Designing a nanobody against a bacterial PCRF domain-containing protein

A methionine surrounded by glutamates stood out on this face of the target, a bacterial PCRF domain-containing protein. Its greasy, flexible side chain lay on a helix otherwise rich in negative charge.

Target sequence: RYDELNELLSDPDVVSDPKRLRALSKEQSGITAPVETYREYKNVNEQINETKDLLGEKLDDEMREMAKEVFAELQKEKADLEERLKLLL

Starting nanobody (VHH): DVQLVESGGGLVQAGGSLRVSCAASGRTDGINIHGWFRQAPGKEREFVAAINLGGGSTYYADSVKGRFTISRDSAKNTVYLQMNSLKPEDTAVYYCAALDKHRVVPPNSPSAYNYWGQGTQVTVSS

Modelled complex:
Amino acid sequence: RYDELNELLSDPDVVSDPKRLRALSKEQSGITAPVETYREYKNVNEQINETKDLLGEKLDDEMREMAKEVFAELQKEKADLEERLKLLL
Amino acid sequence: DVQLVESGGGLVQAGGSLRVSCAASGRTDGINIHGWFRQAPGKEREFVAAINLGGGSTYYADSVKGRFTISRDSAKNTVYLQMNSLKPEDTAVYYCAALDKHRVVPPNSPSAYNYWGQGTQVTVSS
């Protein structure tokens, strides 16, 4: 629905209709925060997987410790985003 | 966006010490790793050190290990590079860099970093 609303808000027939434009803009405002939060959540999950893959390789000790640290930080961010999504959905 | 400004470069005698600073401004909550790189004339940009702002872990190039210390002051959004036992081969422009927290790549790769300062010159005389 988000992509559909963005397309409709760019449609010349919709943009020239003040009542329809206002209604669609209001709907977009109500779904923007959940959509952006979910996209951030997907990105964090991708980064968790990439860090996990890096930790599966041969690394020197210092690089491994930094990668473990980043992994733990991403897990915390994932949990925070899950909580935010519960509140938005 | 994030802006990085280096300072503290200068001329120092071999065996001496110097501290360079990297002040970050803008959306600093979006970065998690700072790095220092250096480039001597006619050479490629070389990794020096990195620090993870979250956990504080550090990673050093072998050429500087034991002589250089990277640290941070989170209250000032500033990262430091303390350079001790300086040698003429340490002469270079030193660049601060920052890595976006939504990217996870080896910290010693310059292509990993999203934000770069303009550099500060460090010259070590013999």
């Amino acid at each position: 629905r988000y992509d559909e609303l963005n397309e409709l808000l760019s449609d010349p027939d919709v943009v020239s209709d003040p009542k329809r434009l206002r209604a669609l803009s209001k709907e977009q405002s109500g779904i923007t925060a959940p959509v952006e939060t979910y996209r951030e959540y997907k990105n964090v999950n991708e980064q968790i997987n990439e860090t996990k893959d890096l930790l599966g390789e041969k690394l020197d000790d210092e690089m491994r410790e930094m990668a473990k640290e980043v992994f733990a930080e991403l897990q915390k961010e994932k949990a925070d985003l899950e909580e935010r999504l519960k509140l938005l959905l | 966006d994030v802006q990085l400004v280096e300072s503290g470069g200068g001329l120092v005698q071999a065996g001496g010490s110097l501290r360079v600073s990297c002040a970050a401004s803008g959306r600093t909550d979006g970065i998690n790793i700072h790095g220092w790189f250096r480039q001597a004339p006619g050479k490629e940009r070389e990794f020096v050190a990195a620090i993870n702002l979250g956990g504080g872990s550090t990673y050093y190039a072998d050429s500087v290990k034991g002589r250089f210390t990277i640290s941070r002051d989170s209250a000032k959004n500033t990262v430091y590079l303390q350079m001790n036992s300086l040698k003429p081969e340490d002469t270079a422009v030193y660049y601060c860099a920052a890595l976006d927290k939504h990217r996870v790549v080896p910290p010693n790769s310059p292509s990993a970093y999203n934000y770069w300062g303009q550099g500060t010159q460090v010259t070590v005389s013999s």

Residues are numbered sequentially along each chain, not by an antibody scheme. That methionine was the target's M66, and the site also took in a neighboring helix and the connecting loop. Every structure here, and every gain, loss or tie, was computed rather than measured. Each candidate was made by mutating the working design, the best nanobody up to that point. The starting design could not be placed on the target with confidence.

Candidate 1. G56N in CDR2 came with K101N and P107V in CDR3, where the original residues had no assignable contacts. Introduced into the working design, these mutations produced a predicted loss in binding. The nanobody's position remained uncertain, so contacts could not explain the loss, and the mutations were dropped.

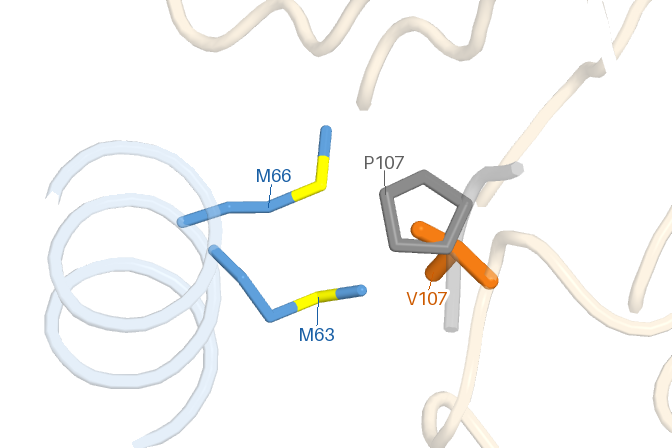
P107V is shown near target M63 and M66, with the old side chain gray, the new one orange and the target's residues blue, as in all close-ups. Here and below, any dashes link polar atoms that lie close in one sampled model; the description keeps to bonds found in a majority of the models.

Candidate 2. I51V, S57N and Y59P all fell in CDR2, again at positions with no known partners. This variant's predicted binding fell short of the working design's. No reliable placement emerged, and it was set aside. Proline removes a backbone hydrogen-bond donor and may have disturbed the strand, but its effect could not be separated from the others.

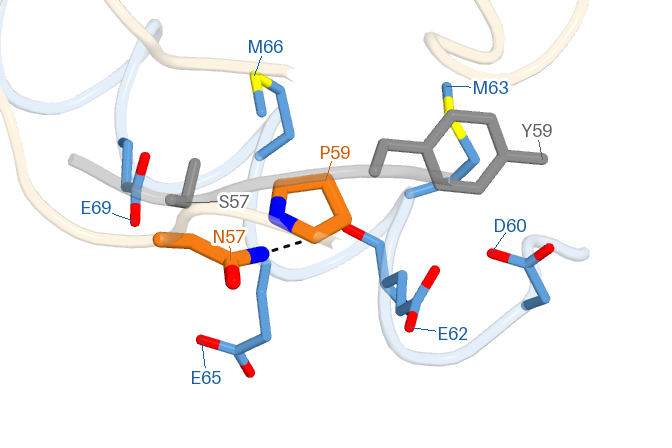
Y59P and S57N are shown with target D60, E62, M63, E65, M66 and E69.

Candidate 3. S57I alone exchanged a small polar residue, its contacts still unknown, for a branched hydrophobic one. With it in place, the binder was predicted to underperform the working design. There was no dependable complex to show why, and serine stayed.

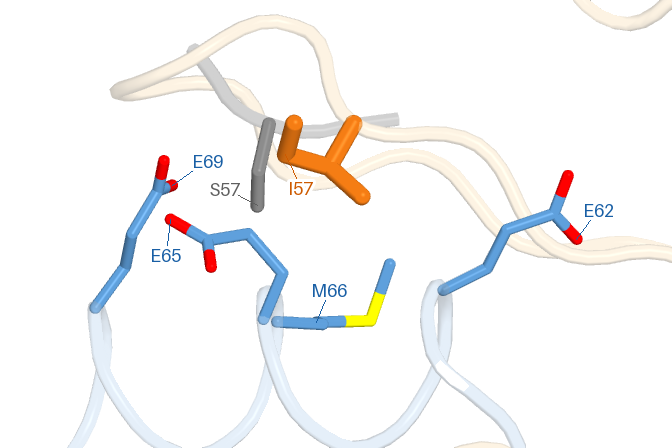
S57I is shown with target E62, E65, M66 and E69.

Candidate 4. N32R put a long, positive side chain in CDR1, where the asparagine had no established contacts. The binder's predicted hold on the target tightened, and a credible complex appeared. R32 lay against target V70 and formed salt bridges with E73 and E77. Those glutamates sit one helical turn apart, so an arginine reaching both probably anchored the nanobody. This became the working design.

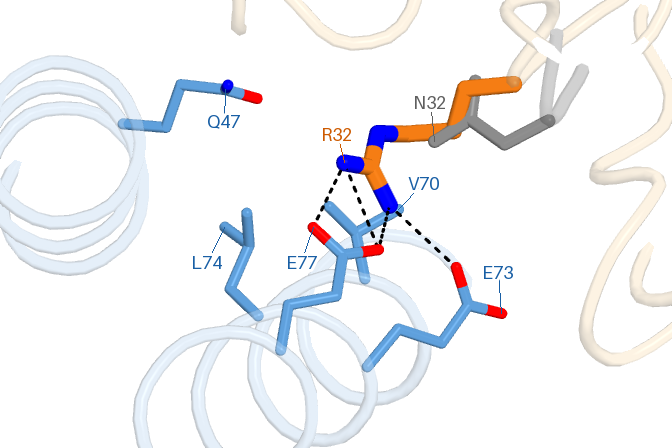
N32R is shown with target Q47, V70, E73, L74 and E77.

Candidate 5. H102R replaced a CDR3 histidine that rested against target N43 and made a backbone hydrogen bond to it. Predicted affinity was about the same as the working design's. The arginine only grazed N43 and Q47, suggesting that histidine's contacts had contributed little. The mutation was not carried into the next candidate.

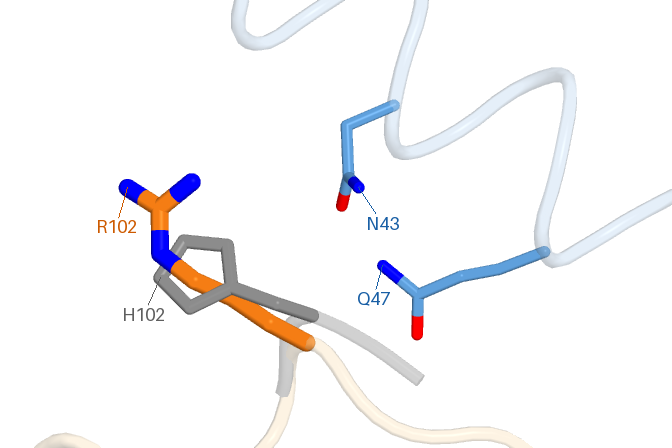
H102R is shown with target N43 and Q47.

Candidate 6. I51S, S57D and T58D changed CDR2. I51 had brushed target M66, T58 had brushed E62 and M66, and S57 had hydrogen-bonded to E69, partly through the backbone. Together the mutations produced a large predicted loss in binding, and were rejected. The complex could no longer be placed reliably. Aspartates facing an acidic helix were plausibly repelled, though losing the hydrophobic I51 may also have mattered.

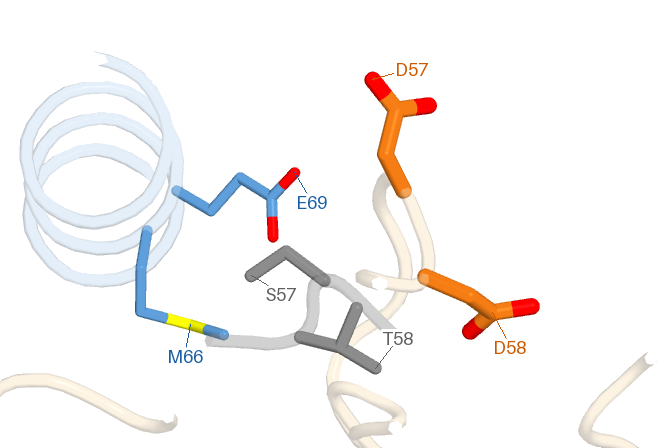
S57D and T58D are shown with target M66 and E69.

Candidate 7. R32Y came with P107A and S111E. R32 had engaged target V70, E73 and E77, P107 had nestled against M63 and M66, and S111 had no lasting partner. The variant was predicted to bind less well than the working design, and its placement became uncertain. Tyrosine cannot form arginine's salt bridges, a likely cost, but the smaller residue at 107 and the added acid could have contributed. None was kept.

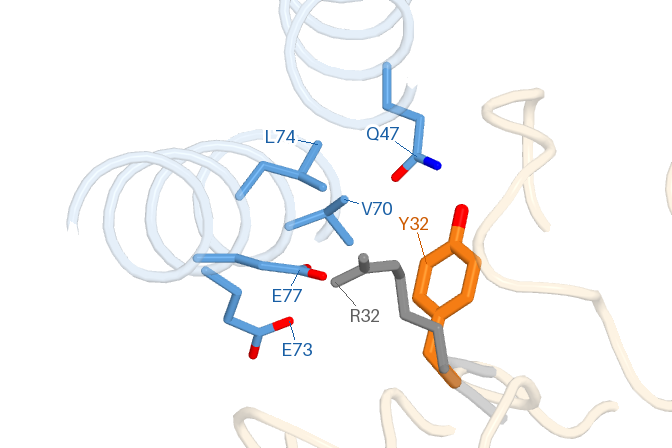
R32Y is shown with target Q47, V70, E73, L74 and E77.

Candidate 8. I51V, G55Y and K101H were combined. I51 had lightly touched target M66, while G55 and K101 had made backbone hydrogen bonds to E73 and Q47, respectively. With these mutations in place, the binder fell far behind the working design in predicted binding and had no dependable position. A bulky ring replacing glycine may have crowded the helix, although no mutation was isolated. The working design stood.

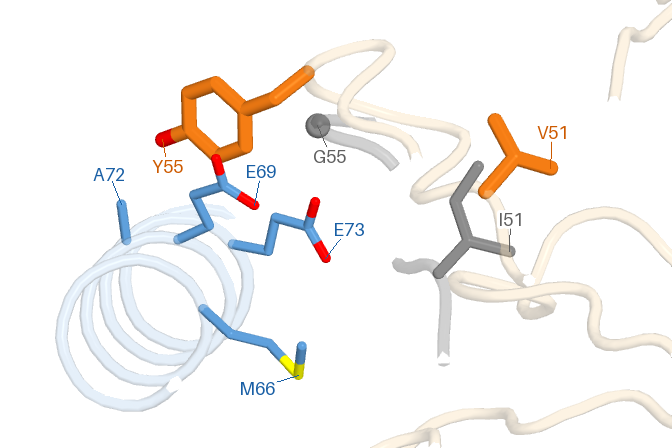
G55Y and I51V are shown with target M66, E69, A72 and E73.

Candidate 9. Y59W enlarged a CDR2 tyrosine that had hydrogen-bonded to target D60 and lain against D60, E62 and M63. The predicted hold loosened sharply, and no trustworthy complex remained. Tryptophan is wider and lacks the hydroxyl, so it may have fitted poorly by the target's loop in this particular design. Tyrosine was retained.

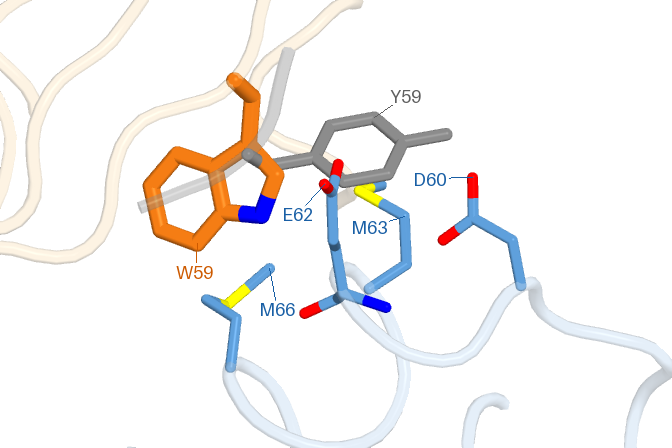
Y59W is shown with target D60, E62, M63 and M66.

Candidate 10. H34V in CDR1 and L53W in CDR2 replaced residues with no persistent target contact, while V104A shortened a CDR3 side chain that had leaned on target Q47 and T51. Predicted affinity improved, making this the working design. A104 now met E50, but V34 and W53 still had no steady partners. Binder I33 and Y59 gained contact with target M66, and Y60 gained a backbone hydrogen bond to E62. Binder N52 left M66, G55 lost its bond to E73, and K65 lost a salt bridge to E62. A small resettling of the interface may explain the gain, which could not be credited to any one mutation.

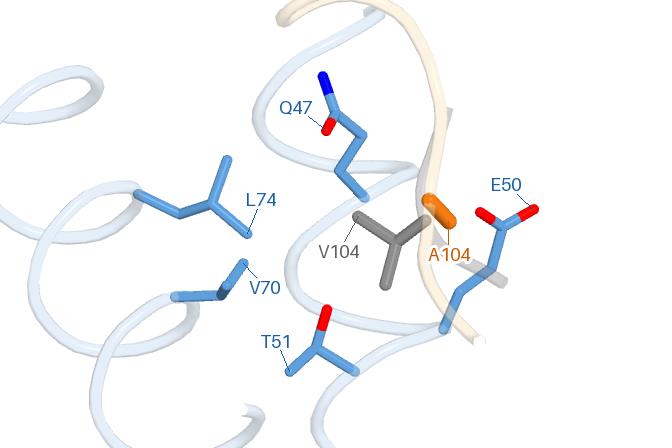
V104A is shown with target Q47, E50, T51, V70 and L74.

Candidate 11. S57K, Y59W and P107K were made together. S57 had touched target M66 and hydrogen-bonded to E69, Y59 had bonded to D60 and contacted D60, E62, M63 and M66, and P107 had rested on both methionines. The set produced essentially no net change in predicted binding and was not adopted. K57 lay against E69, K107 against M63, and W59 along E62, E65, M66 and E69. Binder K65 regained its salt bridge to E62, while N52 lost E69. Tryptophan was therefore tolerated in this setting, perhaps because it lay differently and the added positive charge offset the lost hydrogen bonds.

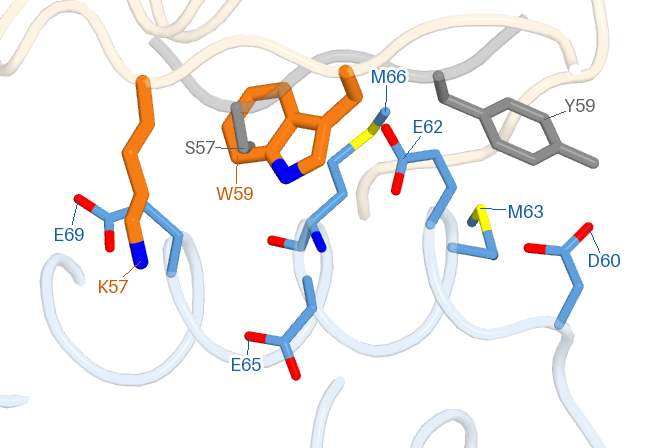
Y59W and S57K are shown with target D60, E62, M63, E65, M66 and E69.

Candidate 12. R32K kept the charge of an arginine that bridged target E73 and E77 and lay against V70 and L74. The variant's predicted binding fell far below the working design's, and the complex lost its defined placement. Charge alone was evidently insufficient. Arginine's longer reach and flat guanidinium group, which donates hydrogen bonds in several directions, probably let it span glutamates that lysine could not. R32 stayed.

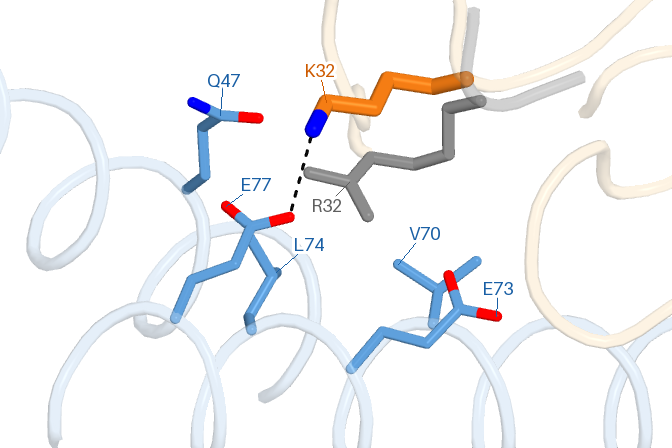
R32K is shown with target Q47, V70, E73, L74 and E77.

Candidate 13. N52H, G55S and T58P altered CDR2. N52 had lain against target E69 and hydrogen-bonded to E69 and E73, G55 had skimmed those glutamates, and T58 had skimmed E62 and M66. With the mutations in place, the binder was predicted to underperform the working design, so they were discarded. H52 still touched E69 but bonded only to E73, S55 bonded to E69, and P58 remained marginal. Binder R32 gained a hydrogen bond to Q47 and K101 a salt bridge to E77, but the backbone bonds from S57 to E69 and H102 to N43 disappeared. With contacts both gained and lost, the cause was unclear.

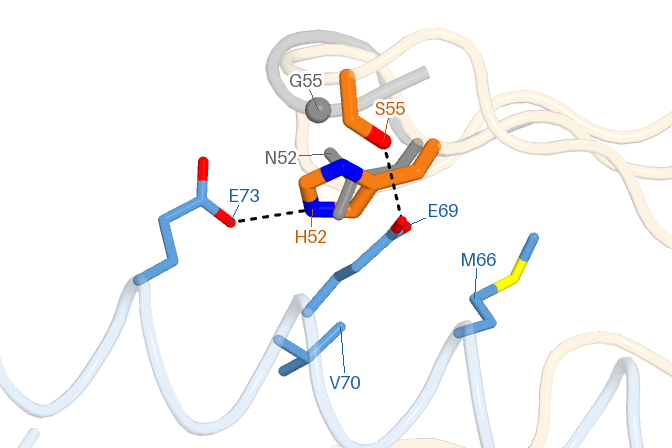
N52H and G55S are shown with target M66, E69, V70 and E73.

Candidate 14. P106R replaced a CDR3 proline that made only glancing contact with target M63. The predicted hold tightened, and this became the working design. R106 formed a salt bridge with E57 in the target's loop, while binder G55 recovered its backbone bond to E73 and V105 settled against V70. Pairing with a previously unused acid probably helped, as may have freeing the backbone from proline's ring.

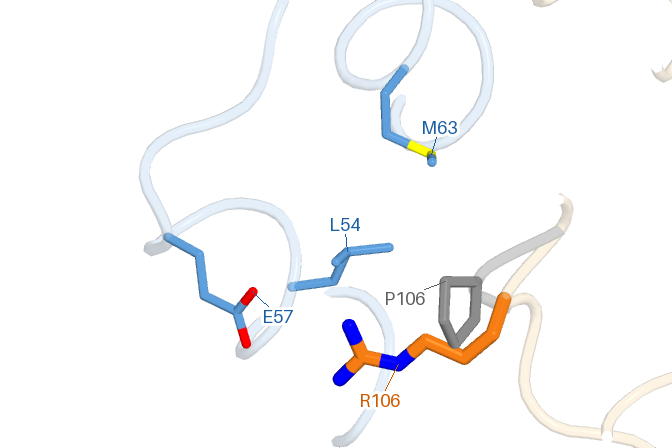
P106R is shown with target L54, E57 and M63.

Candidate 15. I51M, S57N and R106D replaced residues that had, respectively, brushed target M66, hydrogen-bonded to E69 and paired with E57. Predicted affinity declined steeply, and the set was rejected. D106 lost the salt bridge and only grazed M63. M51 stayed marginal, while N57 touched E65 and M66 and bonded to E69 and the backbone of E65. Despite new contacts from binder I33, N52 and H102, the hydrogen bonds of N52 and G55 to the target's glutamates were lost. Charge reversal near E57 and disruption of CDR2 were both plausible causes.

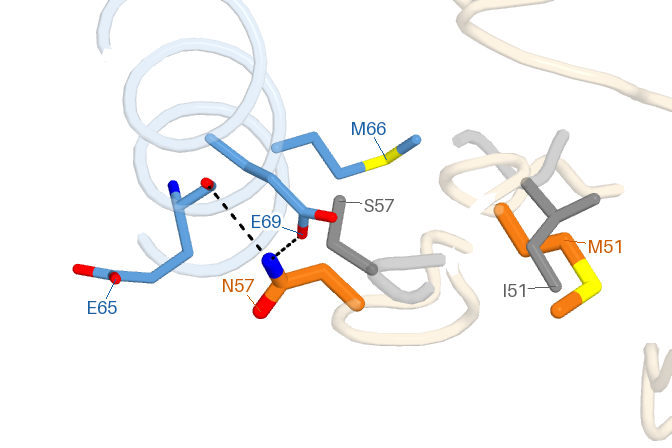
S57N and I51M are shown with target E65, M66 and E69.

Candidate 16. H102R, A104V and V105G reworked CDR3. H102 had rested on target N43 with a backbone hydrogen bond, A104 had grazed E50, and V105 had contacted V70. Introduced into the working design, they produced a predicted gain in binding and were carried forward. R102 kept the backbone bond to N43 and V104 lay against Q47 and E50, while G105 had no steady partner and binder R32 lost touch with L74. The contacts did not clearly explain the gain, though glycine may have let the loop relax.

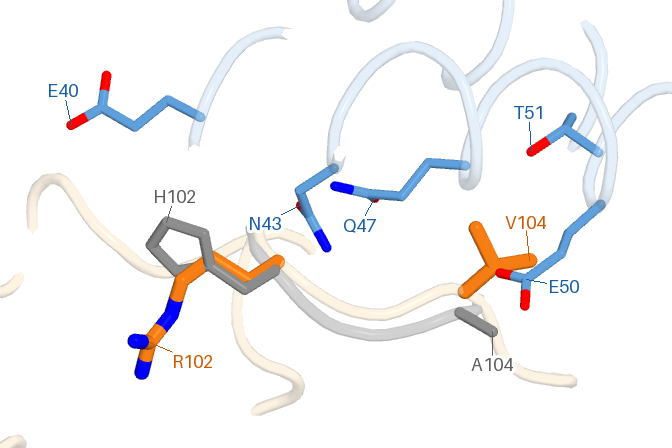
H102R and A104V are shown with target E40, N43, Q47, E50 and T51.

Candidate 17. V104A alone trimmed the valine lying against target Q47 and E50. The variant's predicted binding roughly paralleled the working design's, so valine stayed. Alanine reached the same residues, while binder R32 regained L74 and G55 lost its bond to E73. Valine's extra bulk apparently mattered little, suggesting that the preceding gain owed more to R102, G105 or their combination.

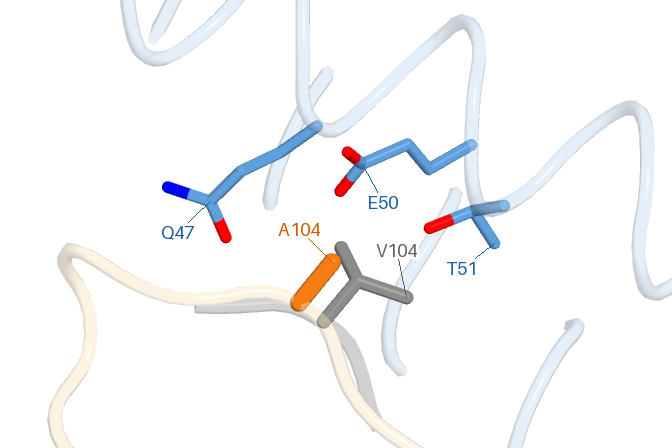
V104A is shown with target Q47, E50 and T51.

Candidate 16 was the best design overall, differing from the start by N32R, H34V, L53W, H102R, V105G and P106R. It was predicted to bind far better than the starting nanobody, with moderate confidence in the modelled interface.

Final sequence: DVQLVESGGGLVQAGGSLRVSCAASGRTDGIRIVGWFRQAPGKEREFVAAINWGGGSTYYADSVKGRFTISRDSAKNTVYLQMNSLKPEDTAVYYCAALDKRRVGRPNSPSAYNYWGQGTQVTVSS

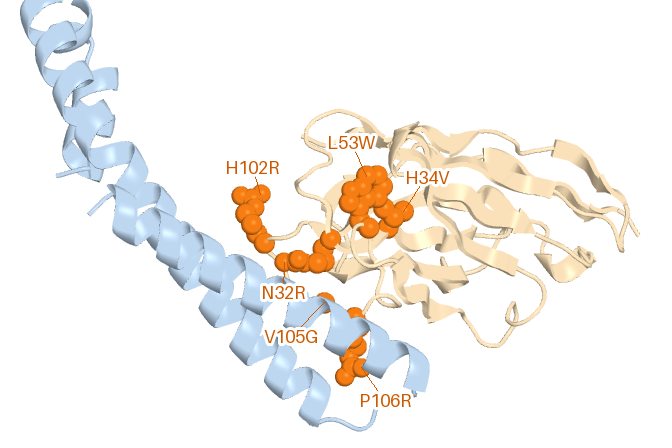
The whole final complex is shown with the target pale blue, the binder pale orange and the side chains that differ from the start as orange spheres.

The predictions favored a binder that met this target's acids with well-placed arginines. The clearest case was binder position 32, where arginine lay over target V70 and bridged E73 and E77, and lysine was no substitute. Arginine at 106 added a salt bridge to E57 and contact with L54. Between them, the target's methionines suited nonpolar surfaces, with binder I33 against M66, P107 against M63 and M66, and Y59 against M63 while also bonding to D60.

In CDR2, the models favored keeping small residues, N52, G55 and S57, for hydrogen bonds to target E69 and E73. Backbone bonds from binder Y60, K101 and R102 to target E62, Q47 and N43 completed the interface, and either valine or alanine served at 104. The predictions argued against replacing R32 or enlarging Y59 on its own. On the weaker evidence of combined mutations, they also disfavored bulk at 55, prolines at 58 or 59, and acidic side chains at 57, 58 or 106, facing an already negative surface.